# Shaping a nanobody against an XRE family regulator

The target is an XRE family transcriptional regulator from Oxalobacteraceae, or possibly one domain of it. The site of interest spans several helices and adjoining loops, with a mix of charged, polar and hydrophobic side chains.

Target sequence: MANILDIPSSEEFQYDPNNLLDTLIKTLGIKNDAALSRALEVAPPVISKIRHKILPVGPSLLIRMHEESGLSIREIRNLMGDRREKFRMPDQL

Starting nanobody (VHH), 121 residues: QVQLVESGGGMVQPGGSLRLSCAASGFTFSSHFMHWVRRAPGKGPEWVSTISLRGRAESYADSVEGRFTISRDNAKNTLYLQMNSLKPEDTALYYCAKGAGGLNGFAIDYWGQGTQVTVSS

A model of the two together, with the target as the first chain:
Amino acid sequence: MANILDIPSSEEFQYDPNNLLDTLIKTLGIKNDAALSRALEVAPPVISKIRHKILPVGPSLLIRMHEESGLSIREIRNLMGDRREKFRMPDQL
Amino acid sequence: QVQLVESGGGMVQPGGSLRLSCAASGFTFSSHFMHWVRRAPGKGPEWVSTISLRGRAESYADSVEGRFTISRDNAKNTLYLQMNSLKPEDTALYYCAKGAGGLNGFAIDYWGQGTQVTVSS
């Protein structure tokens, strides 16, 4: 908690987790966050905390999103605006 | 060749139950959304249910929600539809349908011959 708040920011990071979560709801054909939490095997508060930017989307959750929806990790990161970090290898063909 | 072979249809009284199966071959079953679609006499196709790749996201038409349950067994390449509390308006030819890959996973690109479900007294 304190480490995140203490990190100096020299660049603005555009982060839109709601776009990702709303796209997953559409892609999976489900109706709401409760259904999404079940599909991703997380407790319902986790989805809410991601929407309010209290929790990040971690690597394990990215993998579950990929495994259930068929979207690539690159597509998932693009949907949430995580464009400031370069991926080196997993995004080949 | 993609093949989808439905089975488990039949005649049943109102309030009864049936379990449909769909044997899939010719593609990587676990990489596709799967659907049930039905066609009642004299009507066009009606979407019934959809299931995600690992089966953790399920969706249903309002007319069947709470009565029907979609499931899949990826080890057996088989899709299922458990139909409970059947009504005469559920009478239809039921098709198993394969979703296209990618962002348009709901788009259907193949379906089977169908299995007939008849609900009557």
């Amino acid at each position: 908690m304190a480490n995140i708040l203490d990190i100096p920011s020299s660049e603005e990071f555009q982060y839109d987790p709601n776009n990702l979560l709303d796209t997953l709801i559409k892609t999976l054909g489900i109706k709401n966050d409760a259904a999404l939490s079940r599909a991703l095997e997380v407790a319902p508060p986790v989805i809410s905390k991601i929407r309010h930017k209290i929790l990040p989307v971690g690597p394990s959750l990215l993998i579950r999103m990929h495994e259930e929806s068929g979207l690539s990790i690159r597509e998932i990161r693009n949907l949430m605006g995580d464009r400031r970090e370069k991926f080196r290898m997993p995004d080949q063909l | 060749q993609v093949q989808l072979v439905e089975s488990g249809g039949g005649m049943v009284q109102p309030g009864g139950s049936l379990r449909l199966s769909c044997a899939a071959s010719g593609f990587t079953f676990s990489s596709h959304f799967m659907h049930w679609v039905r066609r009642a006499p004299g009507k066009g196709p009606e979407w019934v249910s959809t299931i995600s790749l690992r089966g953790r996201a399920e969706s249903y038409a309002d007319s069947v929600e709470g009565r029907f349950t979609i499931s899949r067994d990826n080890a057996k390449n088989t899709l299922y539809l458990q139909m409970n509390s059947l009504k005469p308006e559920d009478t239809a030819l039921y098709y198993c349908a394969k979703g296209a890959g990618g962002l348009n996973g709901f788009a259907i690109d193949y379906w089977g011959q169908g299995t007939q479900v008849t609900v009557s007294s």

Every structure and binding effect described here is computed, and none is measured. Residues are numbered sequentially along each chain, without an antibody numbering scheme.

Each variant makes one or more swaps in the reference, the best binder so far. The first reference is the starting nanobody, which has no reliable modelled position on the target, so its residues have no contacts to report.

## The binder's CDR loops

Could p.Phe33Leu + p.Ser52Lys + p.Gly55Glu, in CDR1 and CDR2, give the binder a tighter predicted hold on the target?

Result: No, the predicted hold is looser, and the reference stays. This variant cannot be placed reliably either, so contacts offer no explanation.

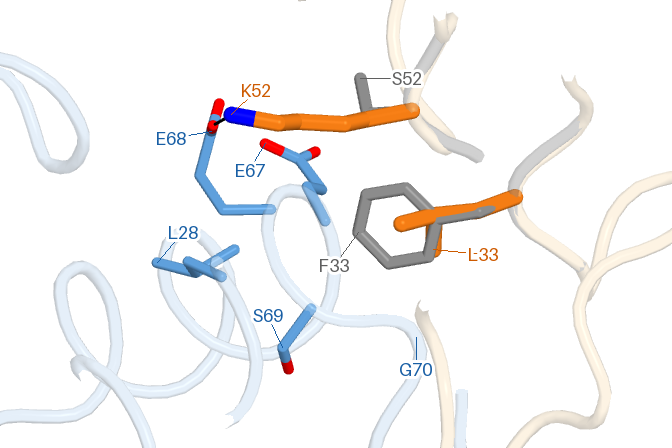
Swaps p.Ser52Lys + p.Phe33Leu (old side chains gray, new orange) with target Leu28, Glu67, Glu68, Ser69 and Gly70 (blue), the old binder laid onto the new pose. Only one of the repeated predictions is pictured each time, with dashes for its possible hydrogen bonds; some don't hold up in repeat predictions, and the text doesn't count them.

Is p.Arg56Tyr + p.Ser59Leu, both in CDR2, predicted to improve on the reference?

Result: No, it is a predicted step backward. The loop trades a positive charge and a small hydroxyl side chain for more hydrophobic surface, and its placement remains uncertain.

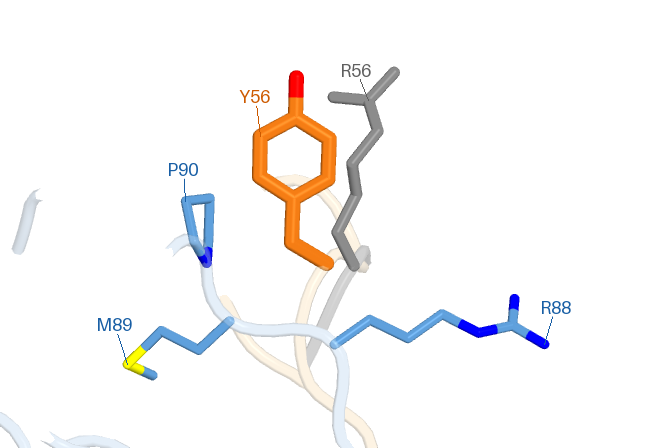
Swap p.Arg56Tyr with target Arg88, Met89 and Pro90, the old binder laid onto the new pose.

With two new aromatic rings in CDR2, is p.Ser52Phe + p.Glu58Tyr expected to bind more tightly than the reference?

Result: No, it is expected to bind less tightly. No dependable binding arrangement emerges to show why.

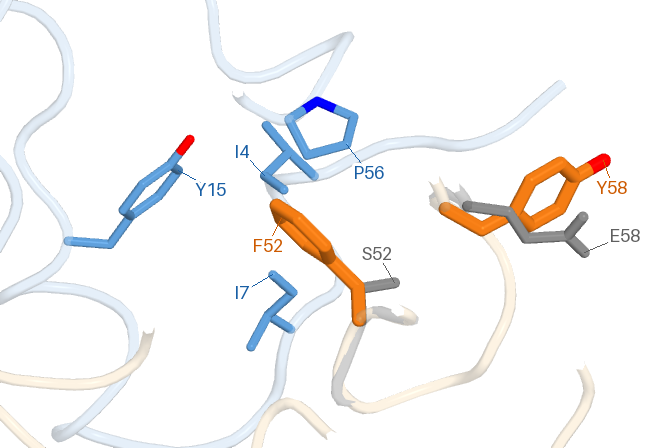
Swaps p.Ser52Phe + p.Glu58Tyr with target Ile4, Ile7, Tyr15 and Pro56, the old binder laid onto the new pose.

True or false: p.Leu103Phe, which replaces a branched CDR3 side chain with a ring, strengthens predicted binding.

Result: False; predicted binding gets weaker. The binder still lacks a settled position, and the starting nanobody remains the reference.

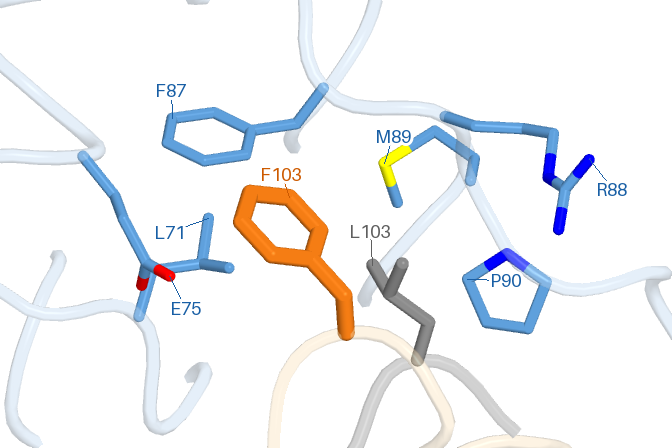
Swap p.Leu103Phe with target Leu71, Glu75, Phe87, Arg88, Met89 and Pro90.

Does p.Arg56Gly + p.Phe106Trp, which removes a CDR2 side chain and enlarges a CDR3 ring, make a weaker predicted binder?

Result: No, predicted binding is about unchanged, and the reference stays. Contacts can now be read, however. The backbone of binder Gly56 hydrogen-bonds to target Glu68, while binder Trp106 hydrogen-bonds to the backbone of target Thr27 and rests against target Gly29.

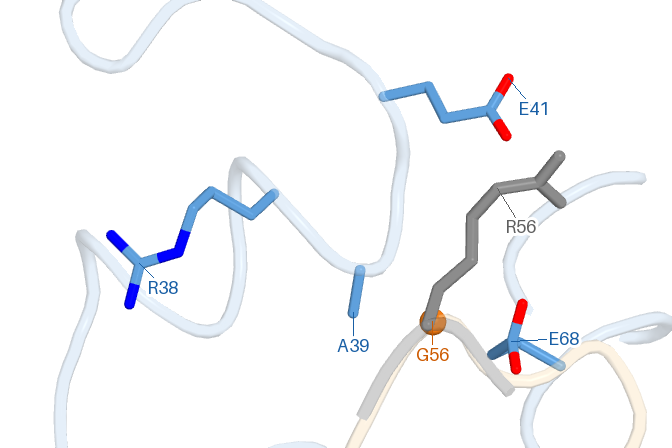
Swap p.Arg56Gly with target Arg38, Ala39, Glu41 and Glu68.

Does p.Phe106Trp on its own damage modelled binding?

Result: It doesn't; modelled binding improves, and this variant becomes the reference. Binder Trp106 again bonds to the target's Thr27 backbone and lies against its Gly29. Tryptophan has a ring NH that phenylalanine lacks, and glycine leaves room for a broad ring to approach, which may together anchor the binder. Comparison with the previous variant suggests that losing binder Arg56 cancels this gain.

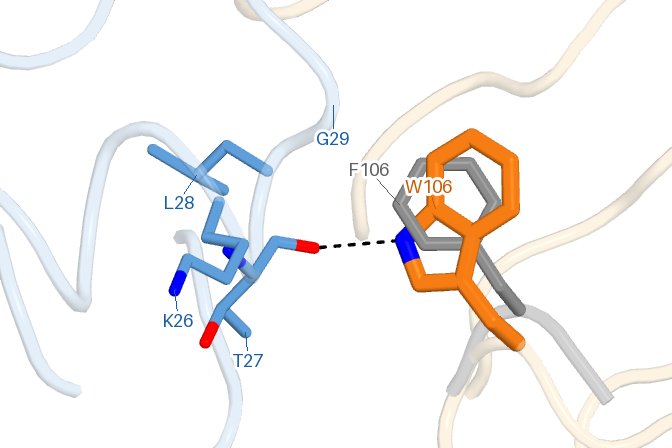
Swap p.Phe106Trp with target Lys26, Thr27, Leu28 and Gly29.

## CDR3 and the target surface around Glu68 and Leu71

Binder Gly101 and Gly105, in CDR3, make no lasting contact with the target. Could p.Gly101Ser + p.Gly105Ala tighten the predicted hold?

Result: Yes, the predicted hold is tighter, and both swaps are carried forward. Neither new residue engages the target consistently, so contacts do not explain the gain. Replacing flexible glycines may steady the loop.

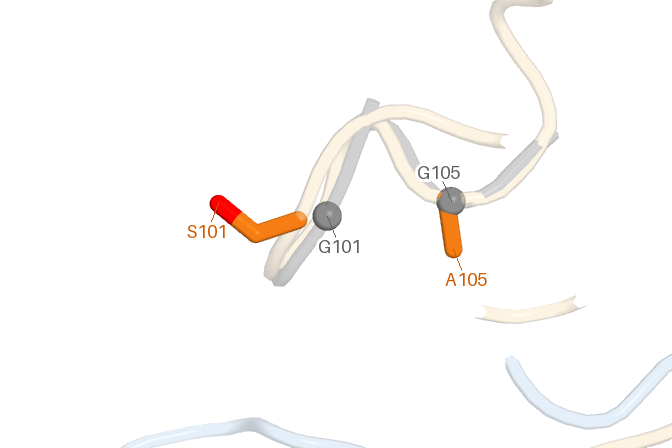
Swaps p.Gly101Ser + p.Gly105Ala, with no target residue close enough to draw.

Binder Leu53, in CDR2, shares a backbone-to-backbone hydrogen bond with target Glu68 and sits against target Glu68 and Ser69. Binder Leu103 touches target Leu71. Is p.Leu53Tyr + p.Leu103Met predicted to be an improvement?

Result: No, it is a large predicted step backward, and the binder can no longer be placed with confidence. Tyrosine may be too bulky where the two backbones meet, but the methionine could also be responsible.

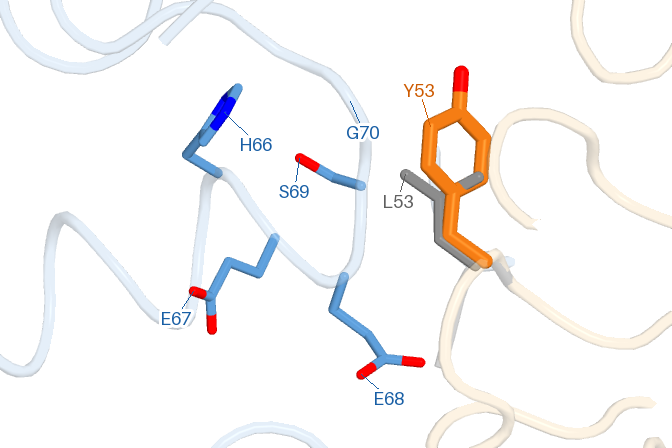
Swap p.Leu53Tyr with target His66, Glu67, Glu68, Ser69 and Gly70.

Binder Ser31, in CDR1, has no stable target contact. Binder Arg56 lies across target Ala39, Glu41 and Glu68, forms salt bridges with both glutamates, and hydrogen-bonds to that same Glu68 through its backbone. Is p.Ser31Asn + p.Arg56Gly expected to bind more tightly than the reference?

Result: No, it is expected to bind far less tightly. Binder Asn31 finds no steady partner, binder Gly56 keeps only the backbone bond, and binder Arg54 stops leaning on target Glu68. Losing the arginine's packing and charge pairing is the likely cause, consistent with the earlier glycine variant, though the two swaps are not separated here.

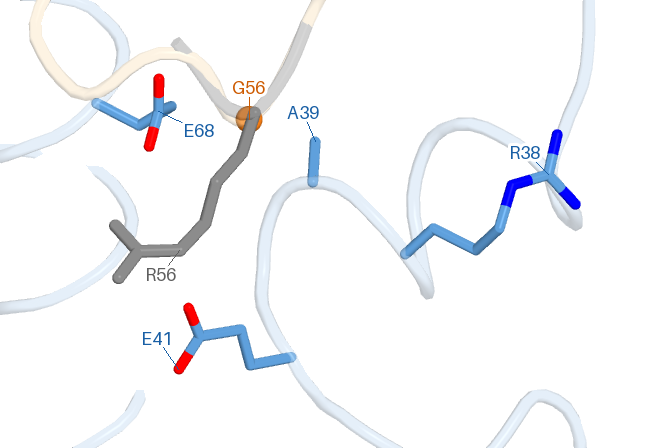
Swap p.Arg56Gly with target Arg38, Ala39, Glu41 and Glu68.

In CDR3, binder Leu103 touches only target Leu71, and binder Asn104 has no regular partner. True or false: p.Leu103Phe + p.Asn104Arg strengthens predicted binding.

Result: True, predicted binding improves, and the pair joins the reference. Binder Phe103 reaches target Leu71, Glu75 and Leu79. Binder Arg104 makes no lasting contact, and binder Phe33 loses touch with target Thr27.

The ring plausibly covers this partly hydrophobic patch better than leucine does. Yet p.Leu103Phe alone weakens the starting nanobody's predicted binding, so any benefit seems to need an already positioned loop, the neighboring arginine, or both.

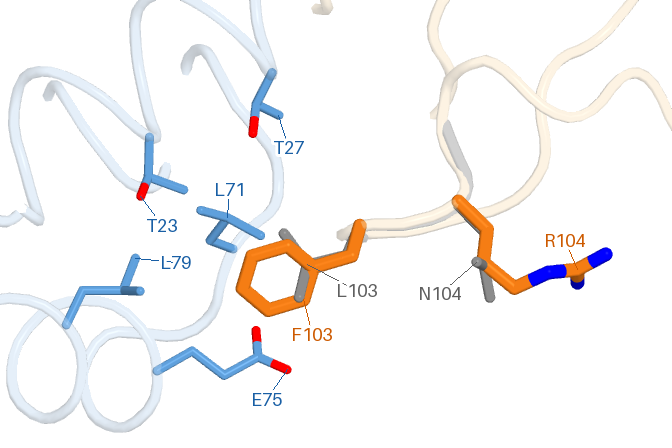
Swaps p.Leu103Phe + p.Asn104Arg with target Thr23, Thr27, Leu71, Glu75 and Leu79.

Binder Arg56 pairs with target Glu41 and Glu68 and touches target Ala39, while binder Phe103 covers target Leu71, Glu75 and Leu79. Does p.Arg56Lys + p.Phe103Tyr make a weaker predicted binder?

Result: Yes, it is predicted to be weaker, and both swaps are dropped. Binder Lys56 keeps most of the arginine's contacts but loses the salt bridge to target Glu68 and the packing against target Glu41. Binder Tyr103 no longer meets target Leu79, perhaps because its hydroxyl suits that nonpolar spot poorly. Either swap could outweigh the gains elsewhere: binder Phe33 and Ser59 settle against target Thr27 and Gly29, respectively, and binder Arg54 forms a salt bridge with target Glu41.

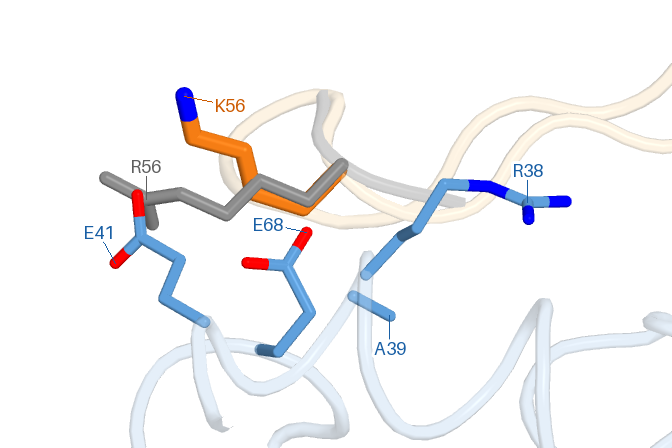
Swap p.Arg56Lys with target Arg38, Ala39, Glu41 and Glu68.

## CDR1, CDR2 and the margins of the interface

Binder Ser30 (CDR1) and Ala107 (CDR3) have no persistent target contacts, and binder Glu58 (CDR2) only grazes target Ile30. Does p.Ser30Gly + p.Glu58Thr + p.Ala107Ile damage modelled binding?

Result: It doesn't; modelled binding improves, and all three swaps are kept. Binder Thr58 still just brushes target Ile30, the other two new residues stay unengaged, and binder Phe33 regains target Thr27. These contacts explain little. Removing a negative charge from a loop facing an acidic surface may help, but no single swap can be credited.

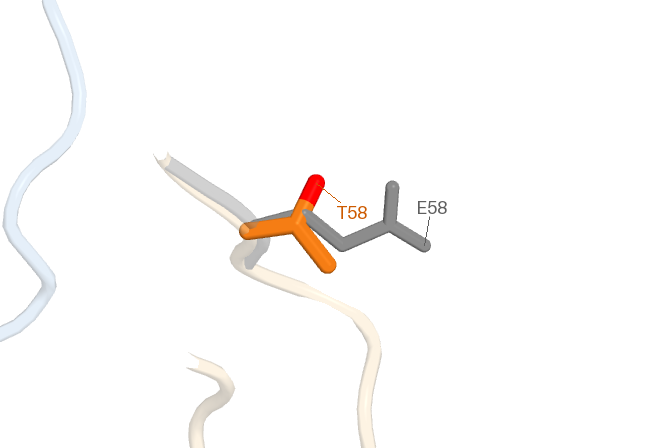
Swap p.Glu58Thr, with no target residue close enough to draw.

Binder His32, in CDR1, has no steady partner on the target. Could p.His32Ala give a tighter predicted hold?

Result: No, the predicted hold stays similar, and the reference is unchanged. Binder Ala32 is likewise unengaged. Binder Leu53 loses a contact with target Glu67, apparently at little cost.

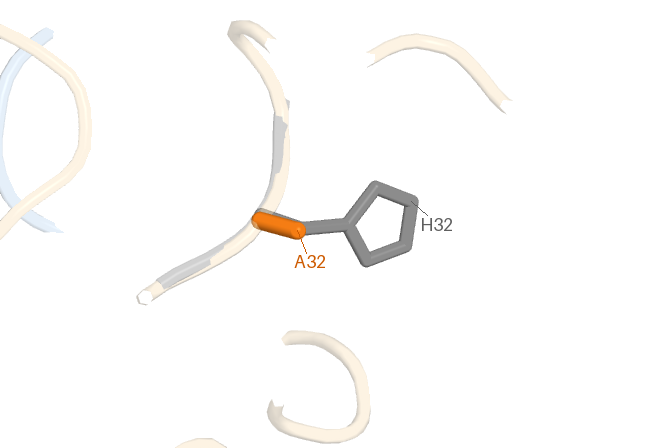
Swap p.His32Ala, with no target residue close enough to draw.

Binder Arg56 still spans target Ala39, Glu41 and Glu68, with salt bridges to the glutamates, while binder Ser59 skims target Gly29. Is p.Arg56Leu + p.Ser59Pro predicted to improve on the reference?

Result: No, the prediction is roughly equal, so the pair is not kept. Binder Leu56 preserves the packing and the backbone bond but cannot form salt bridges. Binder Pro59 rests on target Gly29, and binder Arg54 gains a salt bridge with target Glu41. Bulk at binder position 56 may therefore supply much of what glycine lacks, although the new contacts could be masking the cost of the lost charge.

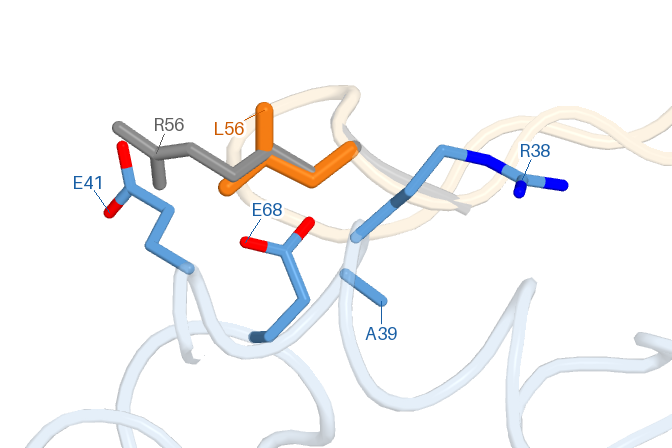
Swap p.Arg56Leu with target Arg38, Ala39, Glu41 and Glu68.

Neither binder His32 in CDR1 nor binder Ala100 in CDR3 touches the target consistently. Is p.His32Ala + p.Ala100Gly expected to bind more tightly than the reference?

Result: Yes, it is expected to bind more tightly and becomes the reference. The new residues make no lasting contacts themselves, but binder Gly102 gains a backbone-to-backbone hydrogen bond with target Ser69, while binder Phe33 lets go of target Thr27. Since p.His32Ala alone changes little, p.Ala100Gly appears to make the difference, at least in this pairing. Glycine may let CDR3 bend enough to form the new bond.

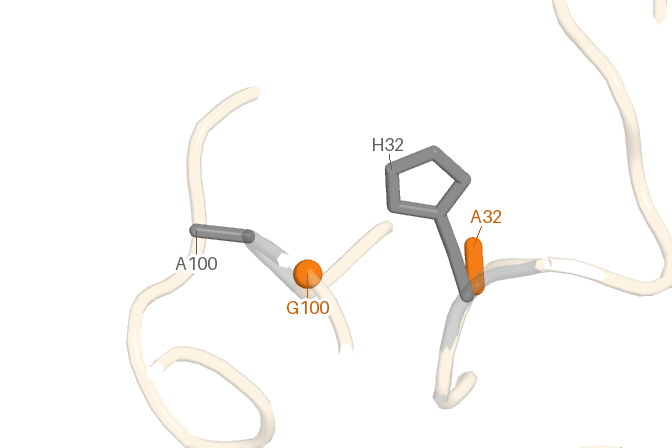
Swaps p.His32Ala + p.Ala100Gly, with no target residue close enough to draw.

Binder Phe33 rests on target Leu28 and Ser69, and the backbone of binder Gly55 hydrogen-bonds to target Glu68. True or false: p.Phe33Val + p.Gly55Ile strengthens predicted binding.

Result: False; predicted binding gets far weaker, and the reference stays. The binder's position becomes uncertain again. Valine may be too short to replace the ring, or isoleucine may distort the CDR2 turn around target Glu68.

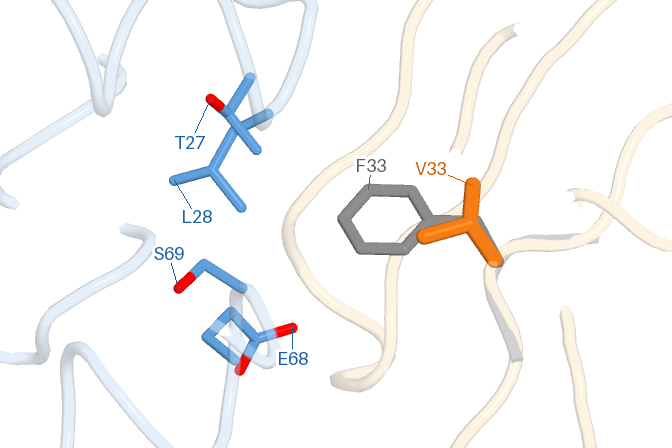
Swap p.Phe33Val with target Thr27, Leu28, Glu68 and Ser69, the variant laid onto the earlier design's pose.

## The whole interface

The best design overall carries p.Ser30Gly + p.His32Ala + p.Glu58Thr + p.Ala100Gly + p.Gly101Ser + p.Leu103Phe + p.Asn104Arg + p.Gly105Ala + p.Phe106Trp + p.Ala107Ile. It is predicted to bind far better than the starting nanobody, and its interface is modelled with confidence.

Final sequence: QVQLVESGGGMVQPGGSLRLSCAASGFTFGSAFMHWVRRAPGKGPEWVSTISLRGRATSYADSVEGRFTISRDNAKNTLYLQMNSLKPEDTALYYCAKGGSGFRAWIIDYWGQGTQVTVSS

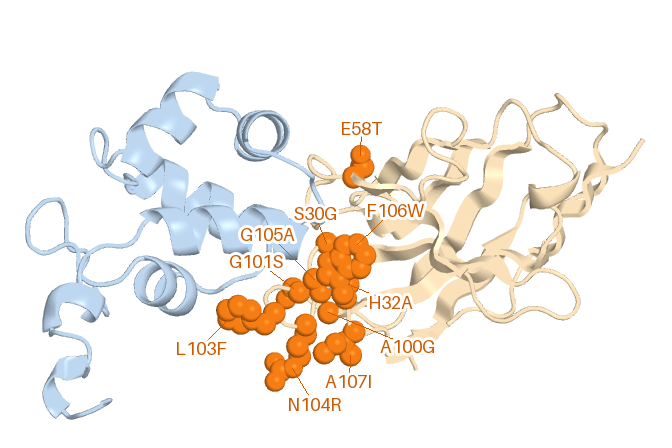
The final complex, with the target pale blue, the binder pale orange and the side chains that differ from the start as orange spheres.

In CDR3, the predictions favor tryptophan at binder position 106, donating a hydrogen bond to the target's Thr27 backbone and lying against its Gly29. Once the binder is seated, they favor Phe103, introduced with binder Arg104, over target Leu71, Glu75 and Leu79. Loop shape also seems to matter: binder Gly100 accompanies the backbone bond between binder Gly102 and target Ser69.

In CDR2, they favor a close fit around target Glu68, which hydrogen-bonds to the small, polar binder Ser52 and to the backbone of binder residues 53 to 56. Binder Arg54 pairs with target Glu67, and binder Arg56 with target Glu41 and Glu68. That second position appears to need a sizeable side chain, with leucine tolerated alongside binder Pro59. Around this core, binder Phe33 and Ala57 cover target Leu28, binder Ser59 meets target Gly29, and the binder's framework Glu65 forms a salt bridge with target Lys31.

The predictions argue against glycine at binder position 56. They also disfavor p.Leu53Tyr + p.Leu103Met, p.Phe33Val + p.Gly55Ile and even the conservative p.Arg56Lys + p.Phe103Tyr, though each is judged only as a pair. Overall, they favor keeping the aromatic contacts and leaving the turn around target Glu68 uncrowded.